The target is thiamine-phosphate synthase from Bacillales.

Target sequence: MKKPQIDLSLYLVTEESIAIEELTKIIAESVSGGVSIVQLREKNNSSLSFYKKASALKQLLNELSIPLIINDRVDIALAVGADGIHIGQDDLPLPVVKKMVPEDMIVGVSVSTLEEALEAERNGADYIGVGSVFPTKTKQDATLMTLEDLGGICRGVSIPAVAIGGITADNISALSDSGLSGTAVVSAIMNANNPKTASESLLKIIKDFK

Starting minibinder: SAPKEDVREFIEMMRRIRSTVKDPEVLRYLFGQLFADISEEVRELLRELAAESGDDGEFLREVLELLEELAREQ

Predicted complex (target, then binder):
């Protein structure tokens, strides 16, 4: 069974604690600037609040033909008919998640080592998120990888890889020779004065990766 | 929003999951996840509604029975 090709070029991951109305506005502007895929990430929110945001985003993104990925919460992903789910190493194992979701749901996995990437590929991940590639201010425990490690991971698997962690307009060009299919960004777009313009600028740089 | 609006949205969320997932063990896991973080006020209203006649009451009784079966089985 074939899944649709996924454009991972500019992958937006949402900030928490943004009201639904503001969030949908930022995302619509970001998509008009070239964001190709959106992950809703809510770690400290009630299930009902998460569901409301996910429902609003699914409606918006469906109209824009942009995939919605839900972070961690398989129940929320199923409830809103999300296009995919993204899981980390401390979440349910990938084979368990694959049994719970429709066969055509996109499944992404966070990895930080080649061993983790190979395991994700063997178990049928559609893409991997590889990080952290740059320091982030909120994660003292985050494992920071070198660009050599990033390149080794991306070229060590056949599935697409996106880089994540600390990516800004100032450092994104350092990732150009790593074998990536795209980059995932949060604050570089979510906190930008003009999300459309920020997205356009980042995408222009990412397109030179290939 | 009022707790009654929260109850309606919670029921809608569960109905959408039910429409997609057929395996009762997967349903029990997913519904357990949803019930774990609702407020006590919402939980009490769901129990009251589960005692009433009507489509939502019947649905909620089925969900609660699924969850109780999971709690008893190992």
């Amino acid at each position: 069974m074939k899944k649709p090709q996924i454009d991972l070029s500019l992958y937006l991951v949402t900030e928490e604690s943004i009201a639904i109305e503001e969030l949908t506005k930022i995302i619509a502007e970001s998509v008009s600037g070239g964001v190709s895929i959106v992950q809703l990430r809510e770690k400290n929110n009630s299930s009902l609040s998460f569901y409301k945001k996910a429902s609003a985003l699914k409606q918006l993104l469906n109209e824009l033909s942009i995939p919605l990925i839900i972070n961690d919460r398989v129940d929320i992903a199923l409830a809103v008919g999300a296009d995919g789910i993204h899981i980390g190493q401390d979440d349910l194992p990938l084979p368990v998640v694959k049994k719970m979701v429709p066969e055509d749901m996109i499944v992404g996995v966070s990895v930080s080592t080649l061993e983790e990437a190979l395991e994700a590929e063997r178990n049928g991940a559609d893409y991997i998120g590889v990080g952290s590639v740059f320091p982030t201010k909120t994660k003292q425990d985050a494992t920071l990888m070198t660009l050599e490690d990033l390149g080794g991971i991306c070229r060590g698997v056949s599935i697409p890889a996106v880089a994540i962690g600390g990516i800004t307009a100032d450092n994104i060009s350092a990732l150009s020779d790593s074998g990536l299919s795209g980059t995932a960004v949060v604050s570089a777009i979510m906190n930008a004065n003009n999300p459309k313009t920020a997205s356009e600028s980042l995408l222009k740089i990412i397109k030179d990766f290939k | 929003s009022a707790p009654k609006e929260d109850v309606r949205e919670f029921i809608e969320m569960m109905r959408r999951i039910r429409s997609t997932v057929k395996d009762p063990e997967v349903l029990r896991y997913l519904f357990g996840q949803l019930f774990a973080d609702i407020s006590e006020e919402v939980r009490e209203l769901l129990r009251e509604l589960a005692a009433e006649s009507g489509d939502d009451g019947e649905f909620l009784r089925e969900v609660l029975e699924l969850l109780e079966e999971l709690a008893r089985e190992q």

All structures and binding outcomes here are computed predictions, with no experiment behind them.

Does changing the binder's methionine 13 to tryptophan and leucine 30 to asparagine do anything to binding? Yes, it greatly weakens predicted binding. In the starting design, our incumbent, Met13 on helix 1 rests against the target's Leu48 and Tyr51, while Leu30 on helix 2 meets target Asp75. The variant has no reliable pose, so neither edit can be singled out.

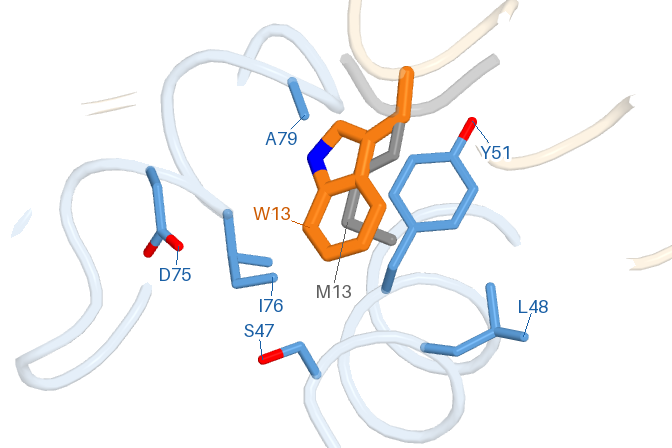
Methionine 13 to tryptophan near target Leu48 and Tyr51, with the old side chain gray, the new one orange and target residues blue. Throughout, dashed lines are the polar contacts of just the one model drawn; a bond that most other predictions lack is treated as absent in the text.

What comes of methionine 13 to threonine with arginine 16 to tryptophan? A large predicted loss. The incumbent's Arg16 hydrogen-bonds to target Tyr51 and lies against Ala79. Shortening one side chain while stiffening its neighbor may spoil that fit, but no dependable complex emerges to show it.

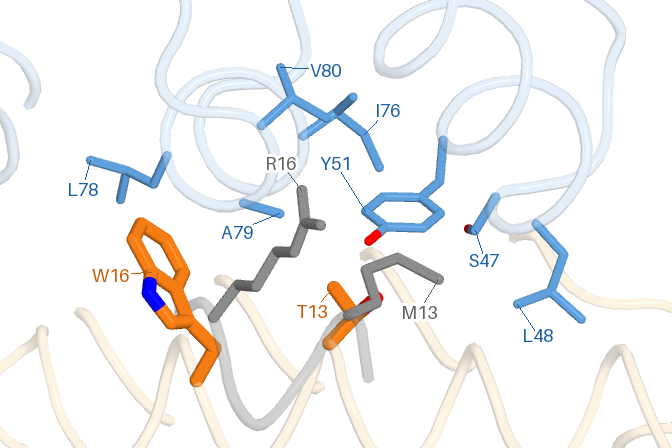
Methionine 13 to threonine and arginine 16 to tryptophan, near target Tyr51 and Ala79.

Is binding lost with methionine 13 to tyrosine and leucine 34 to histidine? Yes, modelled binding declines sharply. Binder Leu34 normally sits against target Asp75. Both edits replace greasy side chains with more polar rings, and the binder's placement becomes uncertain.

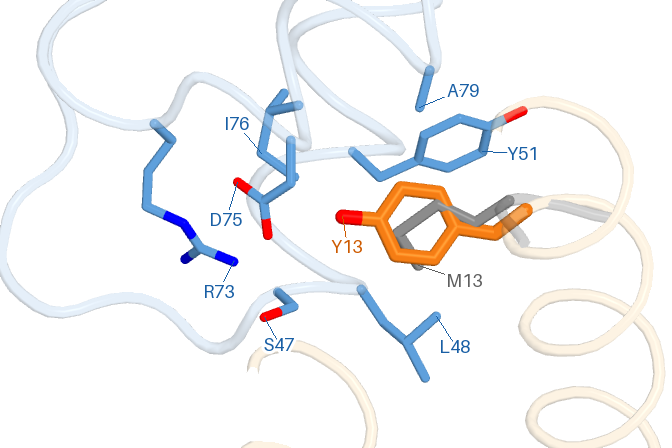
Methionine 13 to tyrosine, near target Leu48 and Tyr51.

Should arginine 16 to tyrosine with leucine 34 to phenylalanine be avoided? Yes, expected binding drops steeply. The new Phe34 reaches the target's Ser47, Asp75, Ile76 and Ala79, but binder Tyr16 loses arginine's hydrogen bond and only grazes target Ala79 and Val80. The added packing apparently cannot cover the losses.

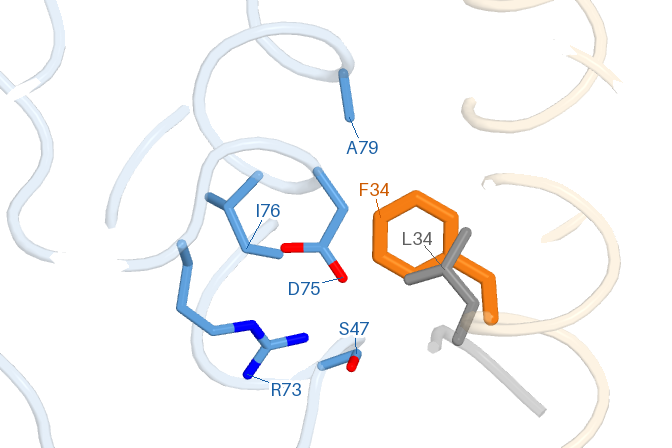
Leucine 34 to phenylalanine, near target Ser47, Asp75 and Ile76.

Do phenylalanine 10 to leucine and tyrosine 29 to leucine make any difference? Yes, they weaken predicted binding. Binder position 10 only brushes target Leu48 either way. On helix 2, Tyr29 lies against the target's Leu92 and Met100, and leucine loses both, perhaps for lack of reach.

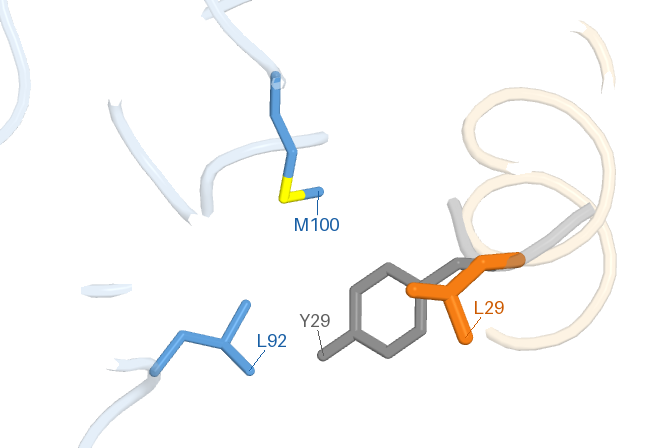
Tyrosine 29 to leucine, near target Leu92 and Met100.

What happens when phenylalanine 10 to leucine comes with isoleucine 17 to leucine? Computed binding falls a long way. Binder Leu17 keeps isoleucine's contacts with target Asp75 and Ala79 and adds Leu78, while binder Tyr29 slips off target Leu92. These small shifts don't explain so large a drop.

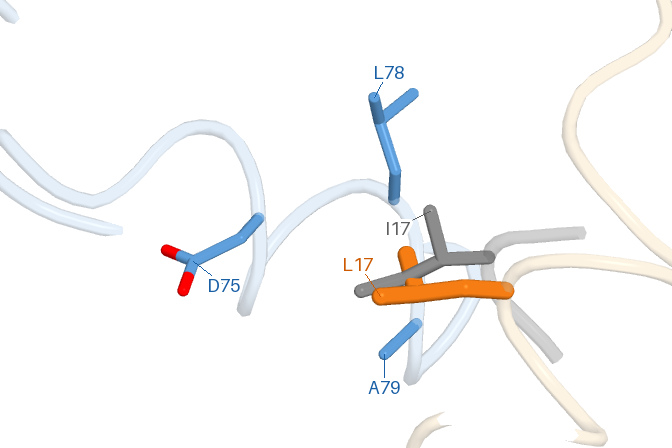
Isoleucine 17 to leucine, near target Asp75, Leu78 and Ala79.

Does binding suffer with glutamate 9 to phenylalanine and methionine 13 to asparagine? Yes, it is predicted to decline severely. Phenylalanine cannot make binder Glu9's salt bridge to target Lys52, and asparagine is a short, polar substitute for methionine. Either could matter, but there is no trustworthy pose to inspect.

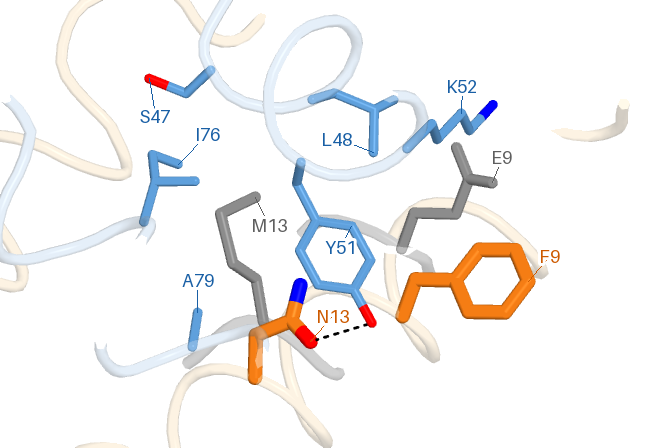
Glutamate 9 to phenylalanine and methionine 13 to asparagine, near target Tyr51 and Lys52.

Should we steer clear of aspartate 6 to tryptophan with aspartate 37 to histidine? Yes, modelled binding drops. Binder position 6 touches target Leu48 before and after. In a binder loop, Asp37 hydrogen-bonds to target Ser47, whereas His37 bonds through its own backbone and leans on target Ser46 and Arg73. Aspartate's carboxylate may be the better partner for that serine.

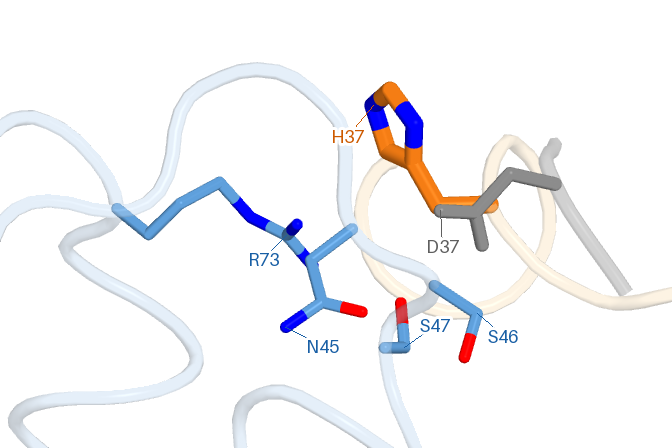
Aspartate 37 to histidine, near target Ser46, Ser47 and Arg73.

Do methionine 13 to leucine and valine 26 to isoleucine affect binding at all? Yes, the prediction is weaker. Binder Ile26 keeps valine's contact with target Met100. Binder Leu13 holds target Tyr51 but loses Leu48, suggesting that methionine's longer, flexible chain spans this patch better.

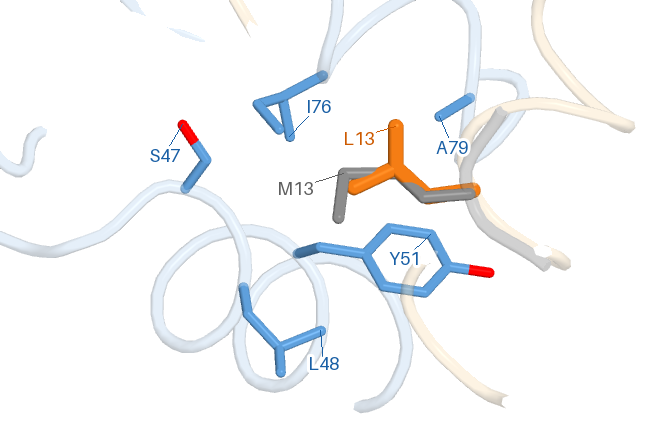
Methionine 13 to leucine, near target Leu48 and Tyr51.

What's the outcome of methionine 13 to glutamate plus arginine 16 to glutamine? A large reduction in expected binding. No convincing pose remains. Putting a charge against the target's Leu48 and Tyr51 is plausibly costly, and glutamine lacks arginine's reach.

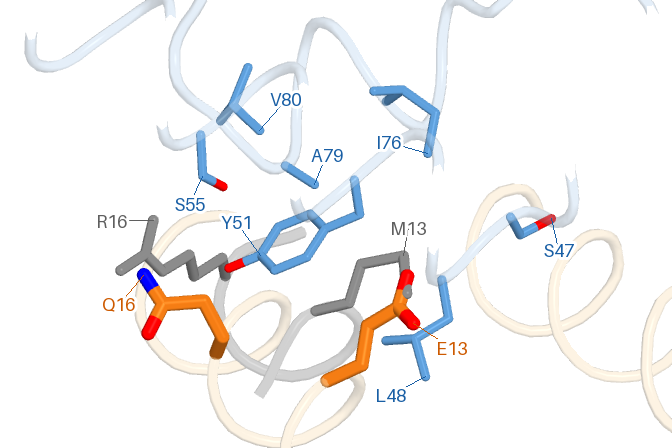
Methionine 13 to glutamate and arginine 16 to glutamine, near target Leu48, Tyr51 and Ala79.

Is binding lost with valine 26 to isoleucine and glutamine 33 to arginine? No, predicted binding improves, and both edits enter the incumbent. Binder Ile26 still meets target Met100. Binder Gln33 has no lasting contact, and its replacement lands near target Arg73. Like charges ordinarily repel, so this round's contacts don't explain the gain.

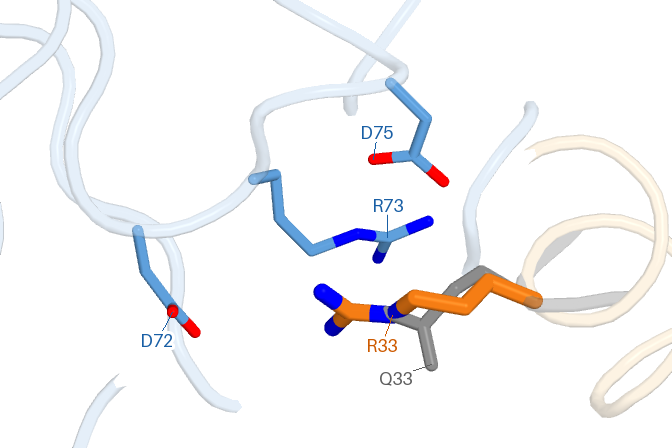
Glutamine 33 to arginine, near target Asp72, Arg73 and Asp75.

Should arginine 16 to histidine with leucine 30 to isoleucine be avoided? Yes, computed binding drops heavily. In the new incumbent, Arg16 rests on target Tyr51 and Ala79 and hydrogen-bonds to the latter's backbone. Histidine merely skims both, probably because it is too short. Binder Ile30 keeps target Asp75 and adds Leu78.

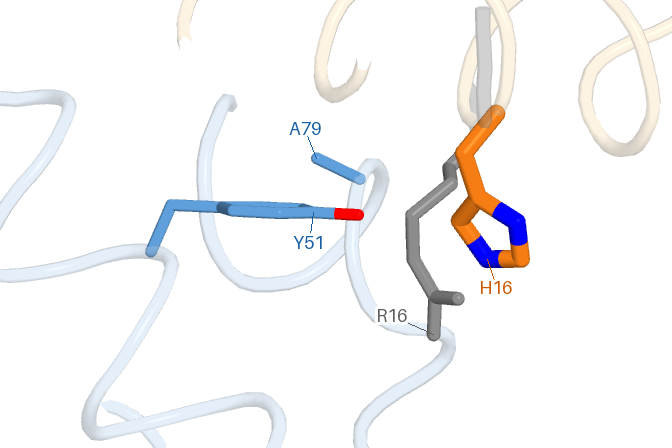
Arginine 16 to histidine near target Tyr51 and Ala79, with the old binder laid onto the new pose.

Do methionine 13 to isoleucine and leucine 34 to lysine change anything? Yes, they greatly weaken modelled binding. Lysine might seem a natural partner for target Asp75, but the binder finds no settled placement. The branched isoleucine could equally be responsible.

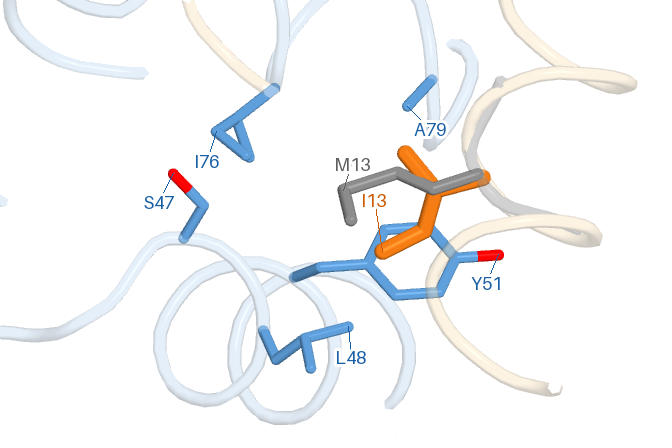
Methionine 13 to isoleucine near target Leu48 and Tyr51, with the variant laid onto the earlier design's pose.

What results from phenylalanine 10 to tyrosine and phenylalanine 59 to leucine? A predicted improvement, and both edits carry forward. Binder Tyr10 settles against target Leu48, which phenylalanine only brushes, and binder Leu30 picks up target Val74. Position 59, on helix 4, has no steady hold on the target either way, though it could act through the binder's fold.

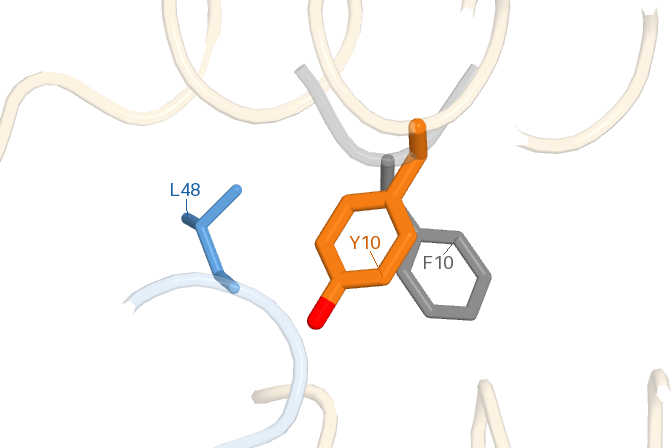
Phenylalanine 10 to tyrosine, beside target Leu48.

Does binding fall with serine 1 to threonine and methionine 13 to tryptophan? Yes, the predicted decline is large. The binder's tip loses only a glancing contact with target Lys52. Its Met13 now meets target Tyr51 and Ala79, and tryptophan adds Ser47, Leu48 and Ile76. However, binder Ile17 loses target Asp75 and Leu78, so the big ring may be prying its neighbor away.

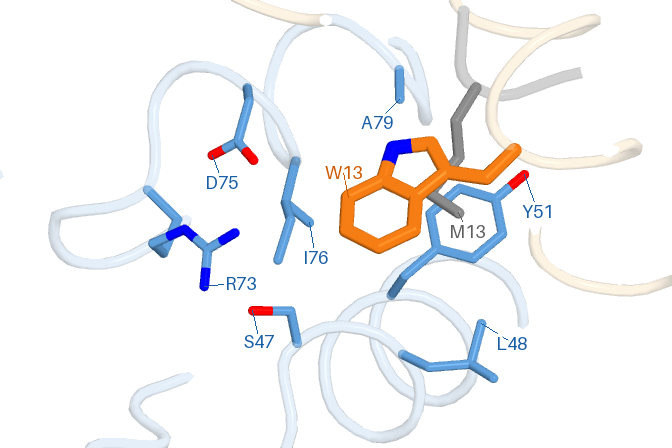
Methionine 13 to tryptophan, near target Leu48, Tyr51, Ile76 and Ala79.

Are arginine 33 to glutamate and aspartate 37 to glutamate a pair to avoid? Yes, expected binding drops sharply. In this incumbent, Arg33 forms a salt bridge with target Asp72 and touches Arg73 and Asp75. Glutamate gives all that up, plausibly repelled by the aspartates. Binder Glu37 still hydrogen-bonds to target Ser47, though its effect cannot be separated out.

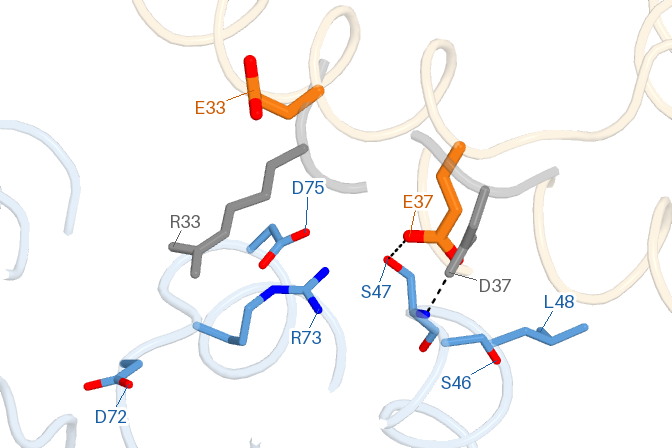
Arginine 33 to glutamate and aspartate 37 to glutamate, near target Ser47, Asp72 and Arg73.

Do leucine 34 to threonine and phenylalanine 35 to methionine do anything to binding? Yes, they strengthen it in the prediction, and both join the incumbent. Binder Thr34 keeps the backbone hydrogen bonds that leucine now makes to target Ser47 and Asp75, and its hydroxyl adds a bond to Asp75. That seems a good match for a carboxylate, although binder position 35 may contribute despite staying off the target.

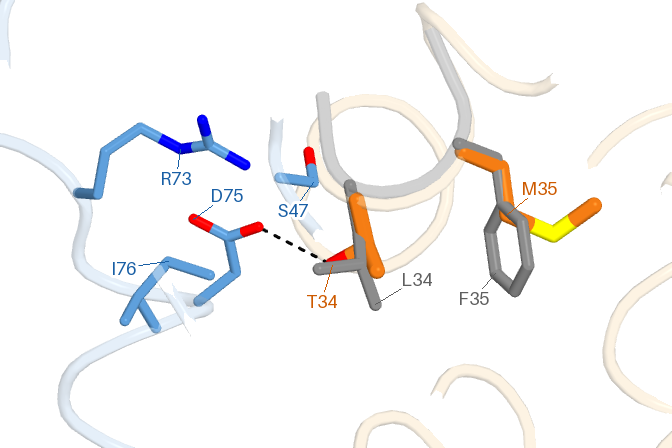
Leucine 34 to threonine and phenylalanine 35 to methionine, near target Ser47 and Asp75.

What's the outcome of glutamate 9 to isoleucine with threonine 20 to glycine? No meaningful shift in predicted binding, so the incumbent stays. Binder Glu9 by now rests on target Leu48, and isoleucine adds Tyr51, while glycine gives up threonine's contact with target Pro102. The gain and loss may cancel.

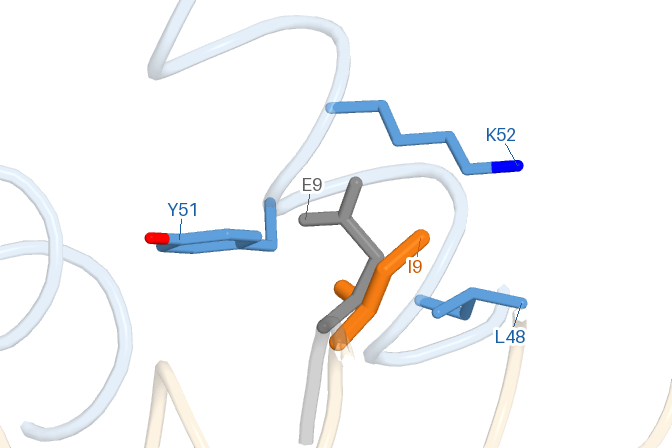
Glutamate 9 to isoleucine, near target Leu48, Tyr51 and Lys52.

The best design across these rounds carries Tyr10, Ile26, Arg33, Thr34, Met35 and Leu59. Its interface is modelled with confidence, and it is predicted to bind far better than the start.

Final sequence: SAPKEDVREYIEMMRRIRSTVKDPEILRYLFGRTMADISEEVRELLRELAAESGDDGELLREVLELLEELAREQ

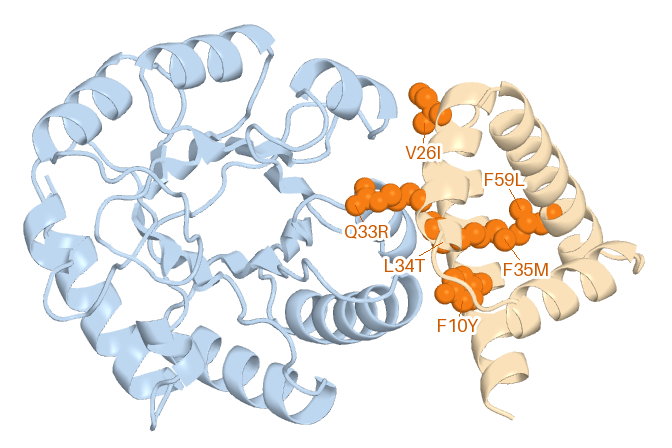
The final complex, with the target pale blue, the binder pale orange and side chains that differ from the start as orange spheres.

So what does this target want? Edits always come in pairs here, so preferences at single positions are inferences. On the binder's first helix, the predictions favor a flexible, nonpolar methionine at 13 against target Leu48, Tyr51 and Ala79. Flanking it are tyrosine at 10, isoleucine at 17 and a long hydrogen-bond donor, arginine, at 16.

On the second helix, they favor isoleucine at 26 and tyrosine at 29 over target Met100, and leucine at 30 against target Val74 and Asp75. The remainder is polar: arginine at 33 for target Asp72, threonine at 34 for target Asp75, and the loop's aspartate at 37 for target Ser47.

They disfavor replacing the binder's Met13 or Arg16, since every variant that does so fares worse, and they caution against shrinking position 29 or making 33 acidic. Extra bulk also looks unhelpful: tryptophan at 13 and phenylalanine at 34 can touch more of the target, yet appear only in designs predicted to bind far less well.